The starting design was an antibody Fv modelled against a DUF4936 family protein from an unclassified Roseateles. Its light chain lay across helices of the target, while its heavy chain reached over the end of one helix to the adjoining loop.

Target sequence: MIEIYVYYKVAPARVEALHAVLRAWPQVRLMRRDGELGELQTWMEVHTGPDAERTAAALDGLVGPFVEGSRQVERFLPVATPAP

Starting design: VH: QVQLQQSDAELVKPGASVKISCKASGYTFTDYRIHWAKQKPEQGLEWIGYIDPKNGDTKYNEKFKGKATLTADKSSSTAYMQLNSLTSEDSAVYFCKRDNPDHWGQGTTLTVSS VL: DIQMTQSPASLSVSVGETVTITCRASENIIPIVAWYQQKQGKSPQLLVYAASYLEDGVPSRFSGSGSGTQYSLKINSLQSEDFGSYYCQHSKNKPYTFGGGTRLEIK

The two are predicted to dock like this:
Amino acid sequence: MIEIYVYYKVAPARVEALHAVLRAWPQVRLMRRDGELGELQTWMEVHTGPDAERTAAALDGLVGPFVEGSRQVERFLPVATPAP
Amino acid sequence: QVQLQQSDAELVKPGASVKISCKASGYTFTDYRIHWAKQKPEQGLEWIGYIDPKNGDTKYNEKFKGKATLTADKSSSTAYMQLNSLTSEDSAVYFCKRDNPDHWGQGTTLTVSS
Amino acid sequence: DIQMTQSPASLSVSVGETVTITCRASENIIPIVAWYQQKQGKSPQLLVYAASYLEDGVPSRFSGSGSGTQYSLKINSLQSEDFGSYYCQHSKNKPYTFGGGTRLEIK
Repeated sequence: MIEIYVYYKVAPARVEALHAVLRAWPQVRLMRRDGELGELQTWMEVHTGPDAERTAAALDGLVGPFVEGSRQVERFLPVATPAP
Repeated sequence: QVQLQQSDAELVKPGASVKISCKASGYTFTDYRIHWAKQKPEQGLEWIGYIDPKNGDTKYNEKFKGKATLTADKSSSTAYMQLNSLTSEDSAVYFCKRDNPDHWGQGTTLTVSS
Repeated sequence: DIQMTQSPASLSVSVGETVTITCRASENIIPIVAWYQQKQGKSPQLLVYAASYLEDGVPSRFSGSGSGTQYSLKINSLQSEDFGSYYCQHSKNKPYTFGGGTRLEIK
């Protein structure tokens, strides 16, 4: 199943507003880059499961107003782990 | 300082094509999507679409598919919009804008007349 | 497509008055509505994002509100520099449609 990772920069002043919007999307795991202080924060959305494509697309317009720059999208497929 | 400088006004005949440019400066061009909007005199704004300059990905308003083609040249930090098969309905001011923080180009007036 | 019905289409008011402009969405939208000001002959400028957040540098006499299908921009104590056109825009899903605009004229 496809997994979609979406990341972007968020100014500290917009963090609370962005979080309020994303509260309606509990199926999307939210992460931030460790160690960023006093600067733009890097946030990442993790979209998994059968709705990953739909949720990633839906959040594009909803999150966009709160971020600095564009949303960066990485798409991954599972790779089978070889048996020893 | 952030600036989006659009190409000069165009006067063209019906059936022609035109390519409007939007040159970015003062920021990292590939970090921001470029949106385009159409504004006819005495009318509102219409969203045309955007391009992500990092990878060339585009999204279009269905109304403008086939009419508008969005491209970007990373080496010159310039986004382009080509409008095809022009009619008088395409006469408008066209704006480029980047993603947040909000910055708009100055607009490019297109006049399509016989 | 989501339609944004903006009203009034035009308005004549005096400096110092309070103005309210509204946008109605054709379906429920999350409060992801932007408001733009466009002065004569200029490009639009963002005033409000996400229905109620002021863009940096925008005077506090501007405020946005709303939820569901109804959204408003309020201008308290109108100043002479506030005349021009105002537009709402949603970004719930593509296409990101604008309202039809409100022309604000100073009496």

Residues are numbered sequentially along each chain, not by an antibody scheme. Heavy D31, Y32 and N100 held the target loop at E68 to S70. Target D60 was ringed by heavy R33 and Y50 and light K94 and Y96, while light I30, I32, Y49 and A50 covered the hydrophobic patch formed by target L62, P65 and F66. All structures and effects described here were predicted by computation, and none was tested experimentally.

Within the binder, the heavy Y32R and K54L changes were together predicted to decrease affinity for the target. Y32, in CDR-H1, had hydrogen-bonded to target E68 and rested against G69, and K54, in CDR-H2, had hydrogen-bonded to target Q72, which a leucine side chain cannot do. The variant could not be placed confidently, and the starting design remained the current lead.

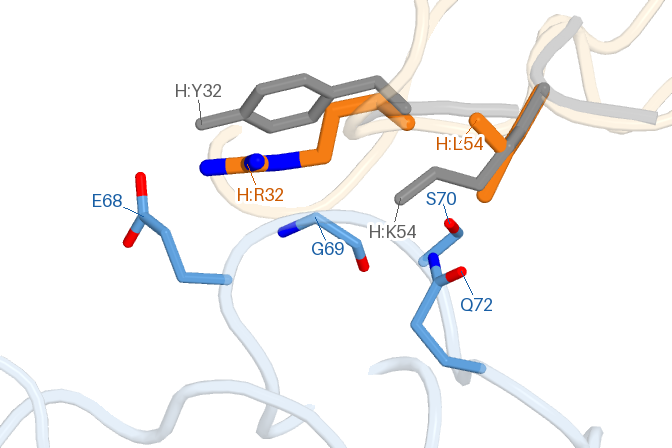
Heavy Y32R and K54L are laid onto the earlier pose near target E68, G69, S70 and Q72, with old side chains gray, new ones orange and target residues blue. These views use one predicted model apiece and draw its polar contacts as dashes; some don't hold up in repeat predictions, and the text doesn't count them.

With heavy Y32K, heavy N100S and light Y96L, the binder was expected to bind less tightly. N100, in CDR-H3, had hydrogen-bonded to the backbone of target G64 and P65, and the two tyrosines to target E68 and D60. Disturbing these scattered polar anchors together may explain why no reliable pose emerged.

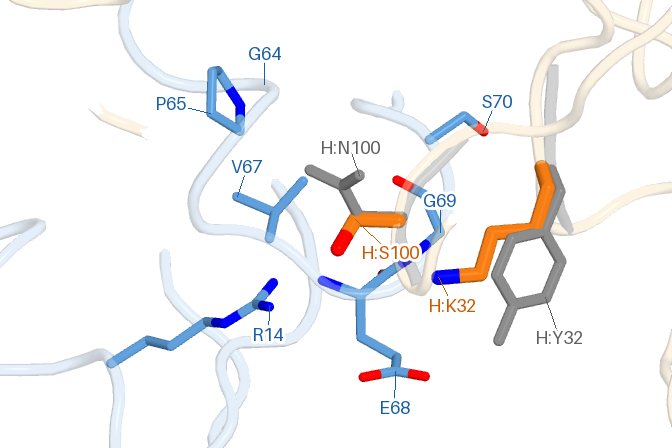
Heavy N100S and Y32K are laid onto the earlier pose near target G64, P65, E68 and G69.

Next, light Y53F and K94L were examined. Predicted binding was diminished by the pair, and the pose became uncertain. Phenylalanine kept the ring that had lain against target A17 from CDR-L2, but leucine could not reproduce the CDR-L3 salt bridge to target D60. The lost charge was a plausible cause, although neither change was tried alone.

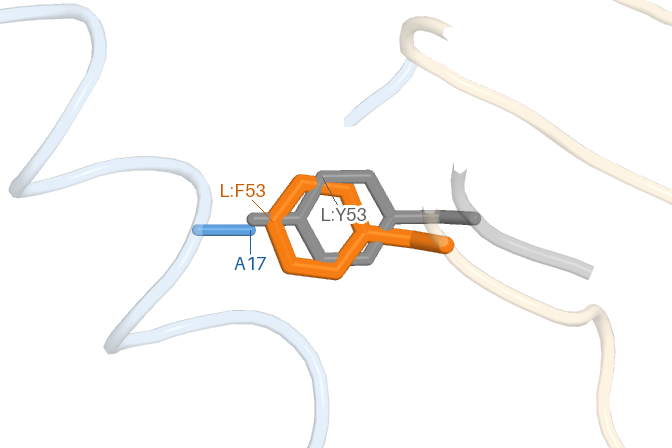
Light Y53F is shown beside target A17.

A single change was then made to the binder: heavy N100T. The predicted outcome for binding was a decline, with no dependable placement. Threonine is polar, but it branches close to the backbone and probably could not reach the carbonyls of target G64 and P65 as the asparagine amide had.

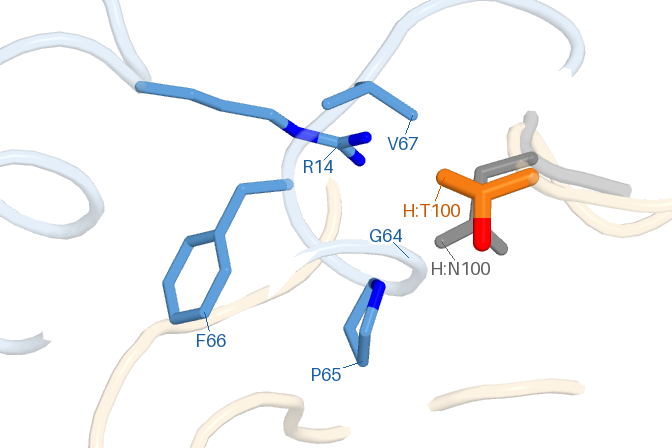
Heavy N100T is shown with target R14, G64, P65, F66 and V67.

The heavy D57N and light K92L changes lowered the binder's predicted affinity and left its position unresolved. D57, in CDR-H2, had made no consistent contact, and K92, in CDR-L3, had only grazed target A58 and L62. These contacts did not explain the result, and the starting design was retained.

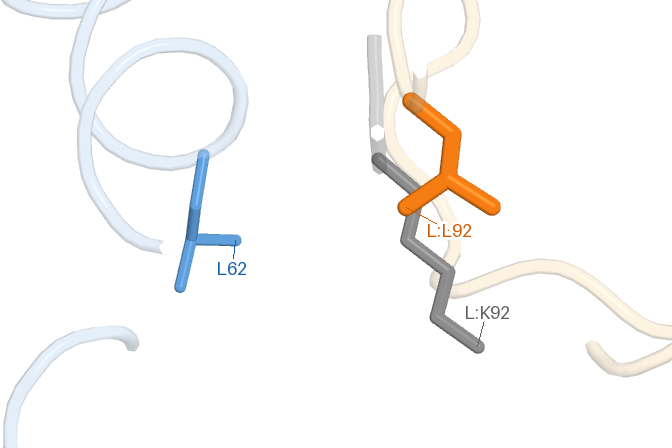
Light K92L is shown beside target L62.

With heavy R33K and light I32G, the binder was expected to bind more tightly, and this variant became the current lead. In CDR-H1, lysine kept the contact with target S70, giving up the salt bridge to target D60 but also a close approach to the like-charged target R71. In CDR-L1, glycine abandoned the packing against target L62, P65 and F66, and neighbouring light P31 settled against L62. Relief of repulsion or crowding might have outweighed the losses, but the two changes could not be separated.

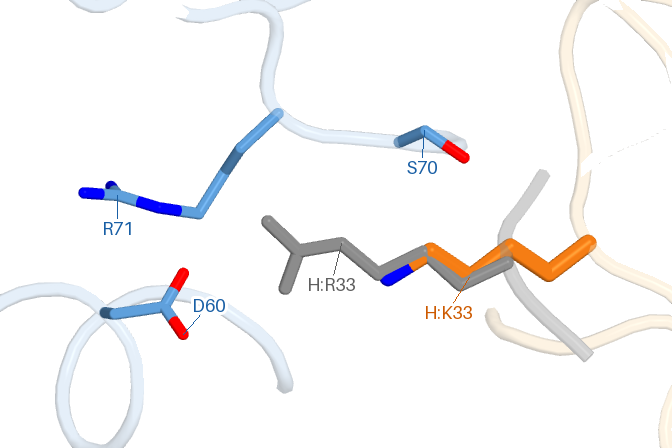
Heavy R33K is shown with target D60, S70 and R71.

Heavy D102R was examined next. Predicted binding was enhanced by it, and it was carried forward. Neither residue touched the target consistently from this CDR-H3 position, so the effect was presumably indirect. Nearby heavy R98 gained a salt bridge with target E68, perhaps because it was no longer held by the aspartate, while heavy N100 lost its bond to target P65.

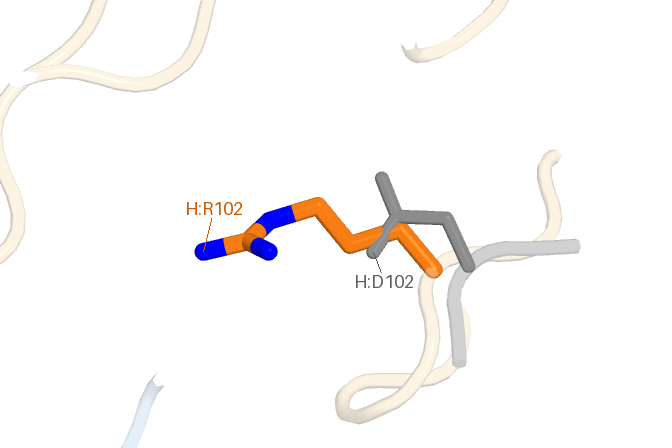
Heavy D102R is shown, with no target residue close enough to be drawn.

A change was made in CDR-L2: light A50T. The predicted outcome was essentially no change, and the current lead stood. Threonine met target F66 just as alanine had. Elsewhere, light K94 gained a salt bridge with target D60 while heavy R98 lost its own with target E68, an apparently even exchange.

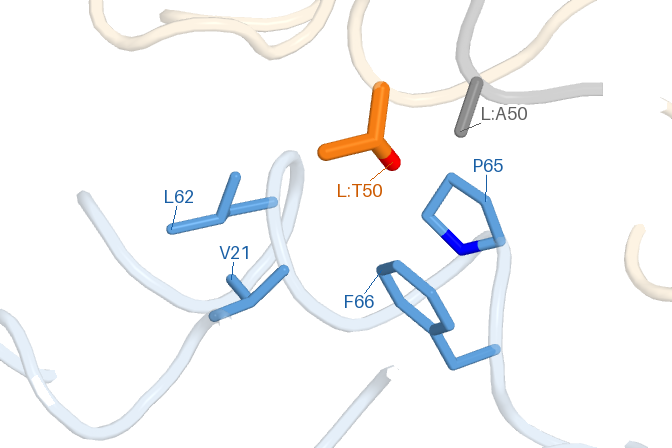
Light A50T is shown with target V21, L62, P65 and F66.

Within the current lead, the heavy Y32R change was predicted to decrease affinity sharply, and no credible pose remained. Arginine might seem a natural partner for target E68, but tyrosine had supplied both a hydrogen bond and a flat ring against target E68 and G69. Together with the earlier variants at this position, this suggested that a flexible positive side chain could not replace the ring.

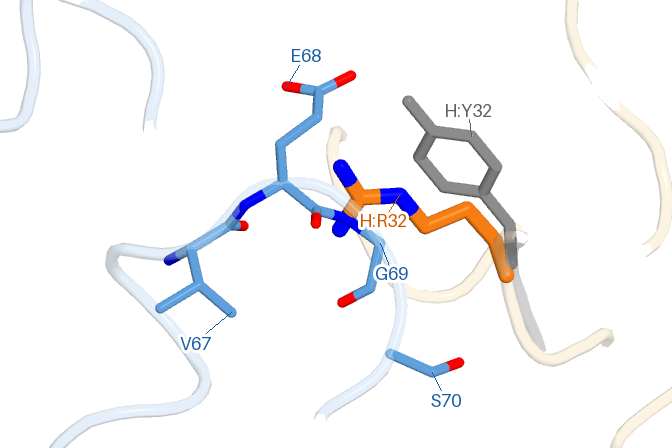
Heavy Y32R is laid onto the earlier pose near target V67, E68, G69 and S70.

With light A50V, the binder was expected to bind about as tightly, so alanine was kept. Valine reached target P65 as well as F66, but the salt bridge between heavy R98 and target E68 again disappeared. The position seemed to accept small side chains without rewarding the extra bulk.

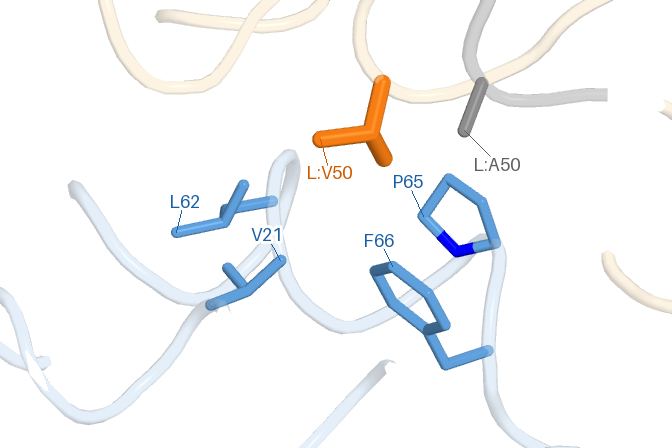
Light A50V is shown with target V21, L62, P65 and F66.

Light K94R was then examined. Predicted binding was largely unaffected, and the change was not adopted. In the current lead the lysine only brushed target D60, and arginine found no lasting partner, so there was probably little to lose by exchanging one positive residue for another.

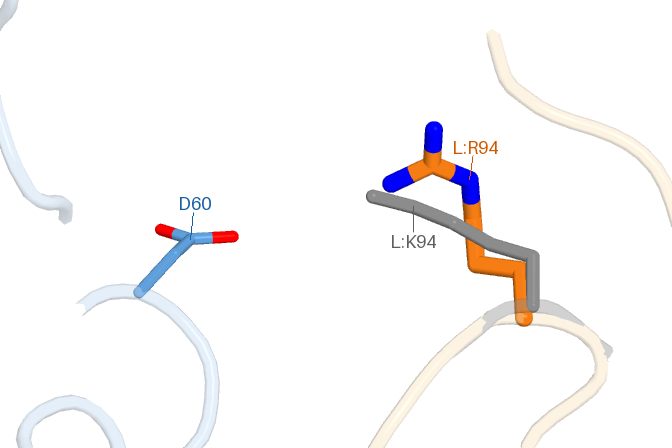
Light K94R is shown beside target D60.

A change was made in CDR-H3: heavy P101F. The predicted outcome for binding was a large improvement, giving a new current lead with a shifted pose. Proline had rested on target E68, whereas phenylalanine lay against target G61 and P65. Glycine leaves a helix surface exposed and proline offers a nonpolar ring, which probably made a good seat for an aromatic group. Heavy Y32 moved its hydrogen bond from target E68 to the backbone of G69, and heavy D99 gained one to target S70. The gain came despite heavy R98 losing its salt bridge and heavy R102 approaching the like-charged target R14.

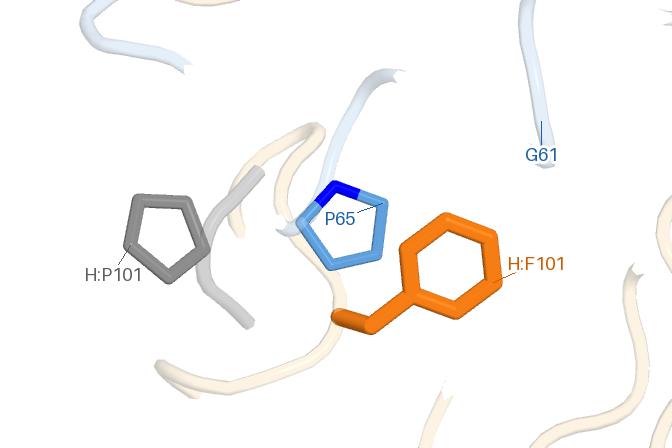
Heavy P101F is shown with target G61 and P65, with the old binder laid onto the new pose.

The light P31N, G32I and D56R changes together raised the binder's predicted affinity, and all were carried forward. Position 31 only skimmed target L62 before and after. The restored isoleucine, however, now nestled against target W25, A58, G61 and L62, a different site from the one it had first occupied. R56, in CDR-L2, replaced a salt bridge to target R14 with a like-charge approach, and light Y96 lost its bond to target D60. The new hydrophobic packing was the likeliest benefit, although no variant isolated it.

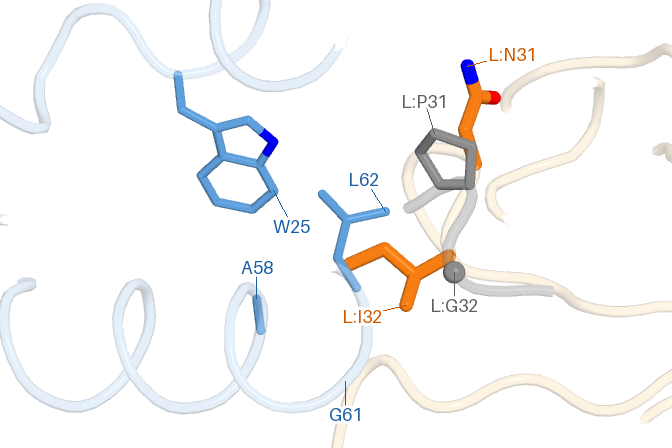
Light G32I and P31N are shown with target W25, A58, G61 and L62.

With light N31Y, the binder was expected to bind less tightly, so asparagine stayed. The larger ring still made only glancing contact with target L62. Meanwhile, heavy D99 lost its hydrogen bond to target S70 and came near the like-charged D60, and heavy K33 lost its packing against S70. The cost may therefore have arisen across the interface from the change itself.

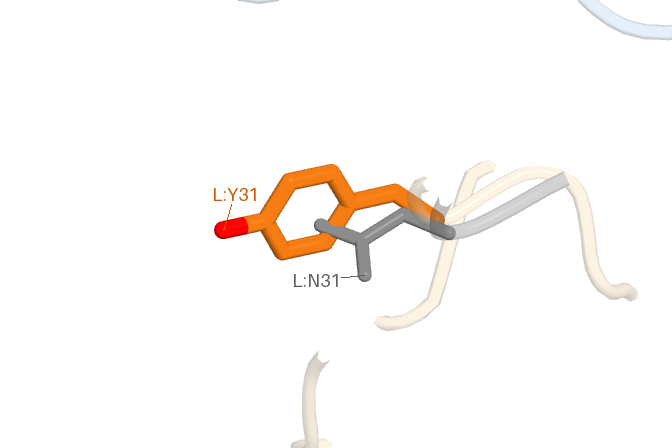
Light N31Y is shown, with no target residue close enough to be drawn.

The reversion heavy K33R was examined next. Predicted binding was little affected, and lysine was retained. Arginine kept the backbone hydrogen bond to target S70 and recovered the salt bridge to target D60, but light K94 lost its own bridge to that aspartate. One positive partner seemed simply to replace another, which also cautioned against crediting the earlier gain to R33K alone.

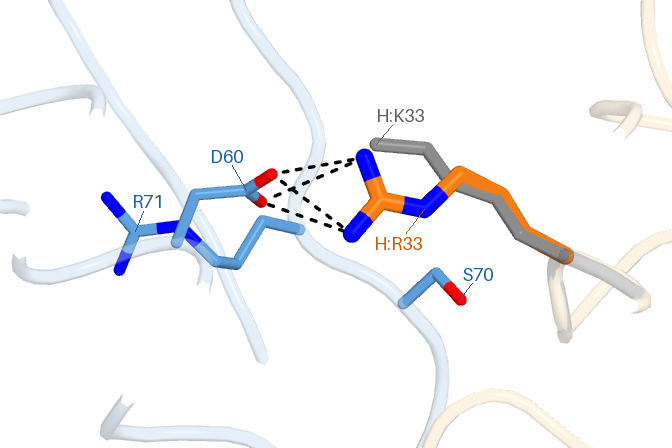
Heavy K33R is shown with target D60, S70 and R71.

Two changes were made in CDR-H3: heavy D99T and F101S. The predicted outcome for binding was a steep decline. Threonine did not keep the aspartate's hydrogen bond to target S70, and the small, polar serine lost the ring's contact with target P65. Light I32 also drew away from target W25, suggesting that these CDR-H3 residues had together helped to seat both chains.

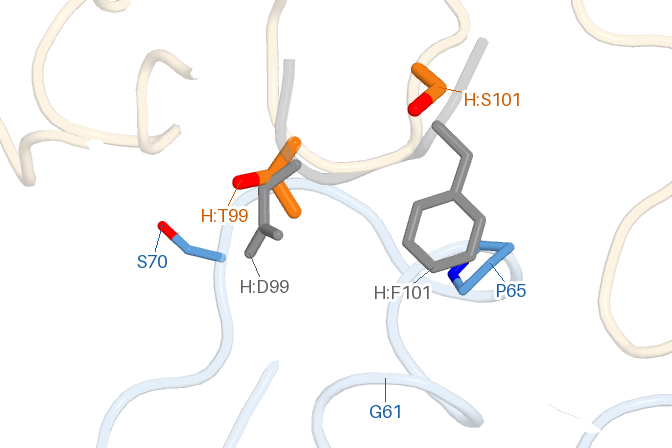
Heavy D99T and F101S are shown with target G61, P65 and S70.

Within the binder, the heavy D31V, light I32L and light S91G changes were predicted to decrease affinity greatly, and the variant could not be positioned with confidence. D31 had bonded to target S70 through its backbone, which valine could in principle preserve. Leucine altered the shape that had fitted between target W25 and L62, and glycine removed the CDR-L3 side chain that had hydrogen-bonded to the backbone of target G61. Their separate contributions remained unknown.

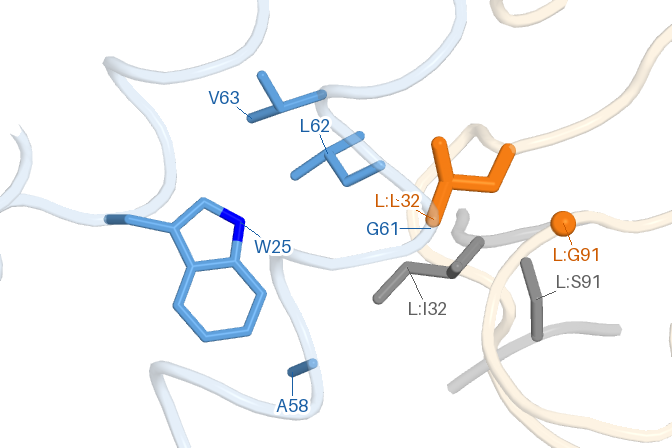
Light I32L and S91G are shown with target W25, A58, G61, L62 and V63.

The best design overall carried heavy R33K, P101F and D102R and light P31N and D56R, with light I32 restored. It was predicted to bind far better than the starting design, through a confidently modelled interface.

Final design: VH: QVQLQQSDAELVKPGASVKISCKASGYTFTDYKIHWAKQKPEQGLEWIGYIDPKNGDTKYNEKFKGKATLTADKSSSTAYMQLNSLTSEDSAVYFCKRDNFRHWGQGTTLTVSS VL: DIQMTQSPASLSVSVGETVTITCRASENIINIVAWYQQKQGKSPQLLVYAASYLERGVPSRFSGSGSGTQYSLKINSLQSEDFGSYYCQHSKNKPYTFGGGTRLEIK

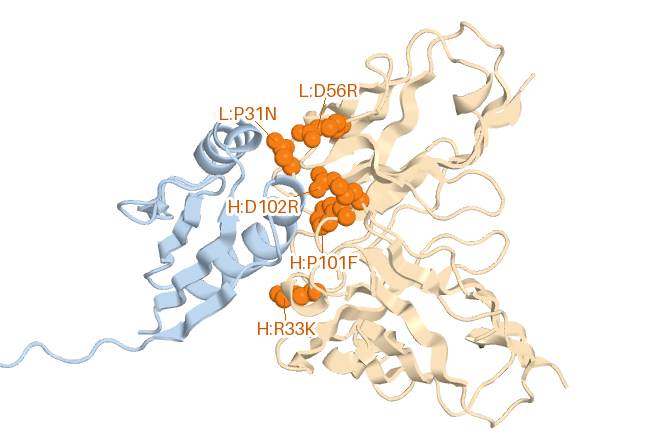
The final complex is shown with the target pale blue, the binder pale orange and the side chains that differ from the start as orange spheres.

Overall, the predictions favored nonpolar coverage of the target's helical face, bordered by hydrogen bonds. An aromatic ring at heavy 101, against target P65, gave the largest gain from a single change. In the final pose, isoleucine suited light 32, between target W25 and L62, while light Y49, Y53 and a small residue at light 50 surrounded target F66. Along the edges, the models favored tyrosine at heavy 32 against target G69, hydrogen bonds from heavy D99 to target S70 and from light S91 to target G61, and a positive partner for target D60 at either light 94 or heavy 33.

The predictions argued against replacing heavy Y32 with a positive residue, shrinking heavy 99 and 101 together, placing tyrosine at light 31 and, in the starting pose, substituting threonine for heavy N100. Additional salt bridges were not a dependable route to tighter predicted binding, and the arginines at heavy 102 and light 56 were tolerated even near target R14. Shape and well-placed hydrogen bonds appeared to matter more to this target than charge pairing alone.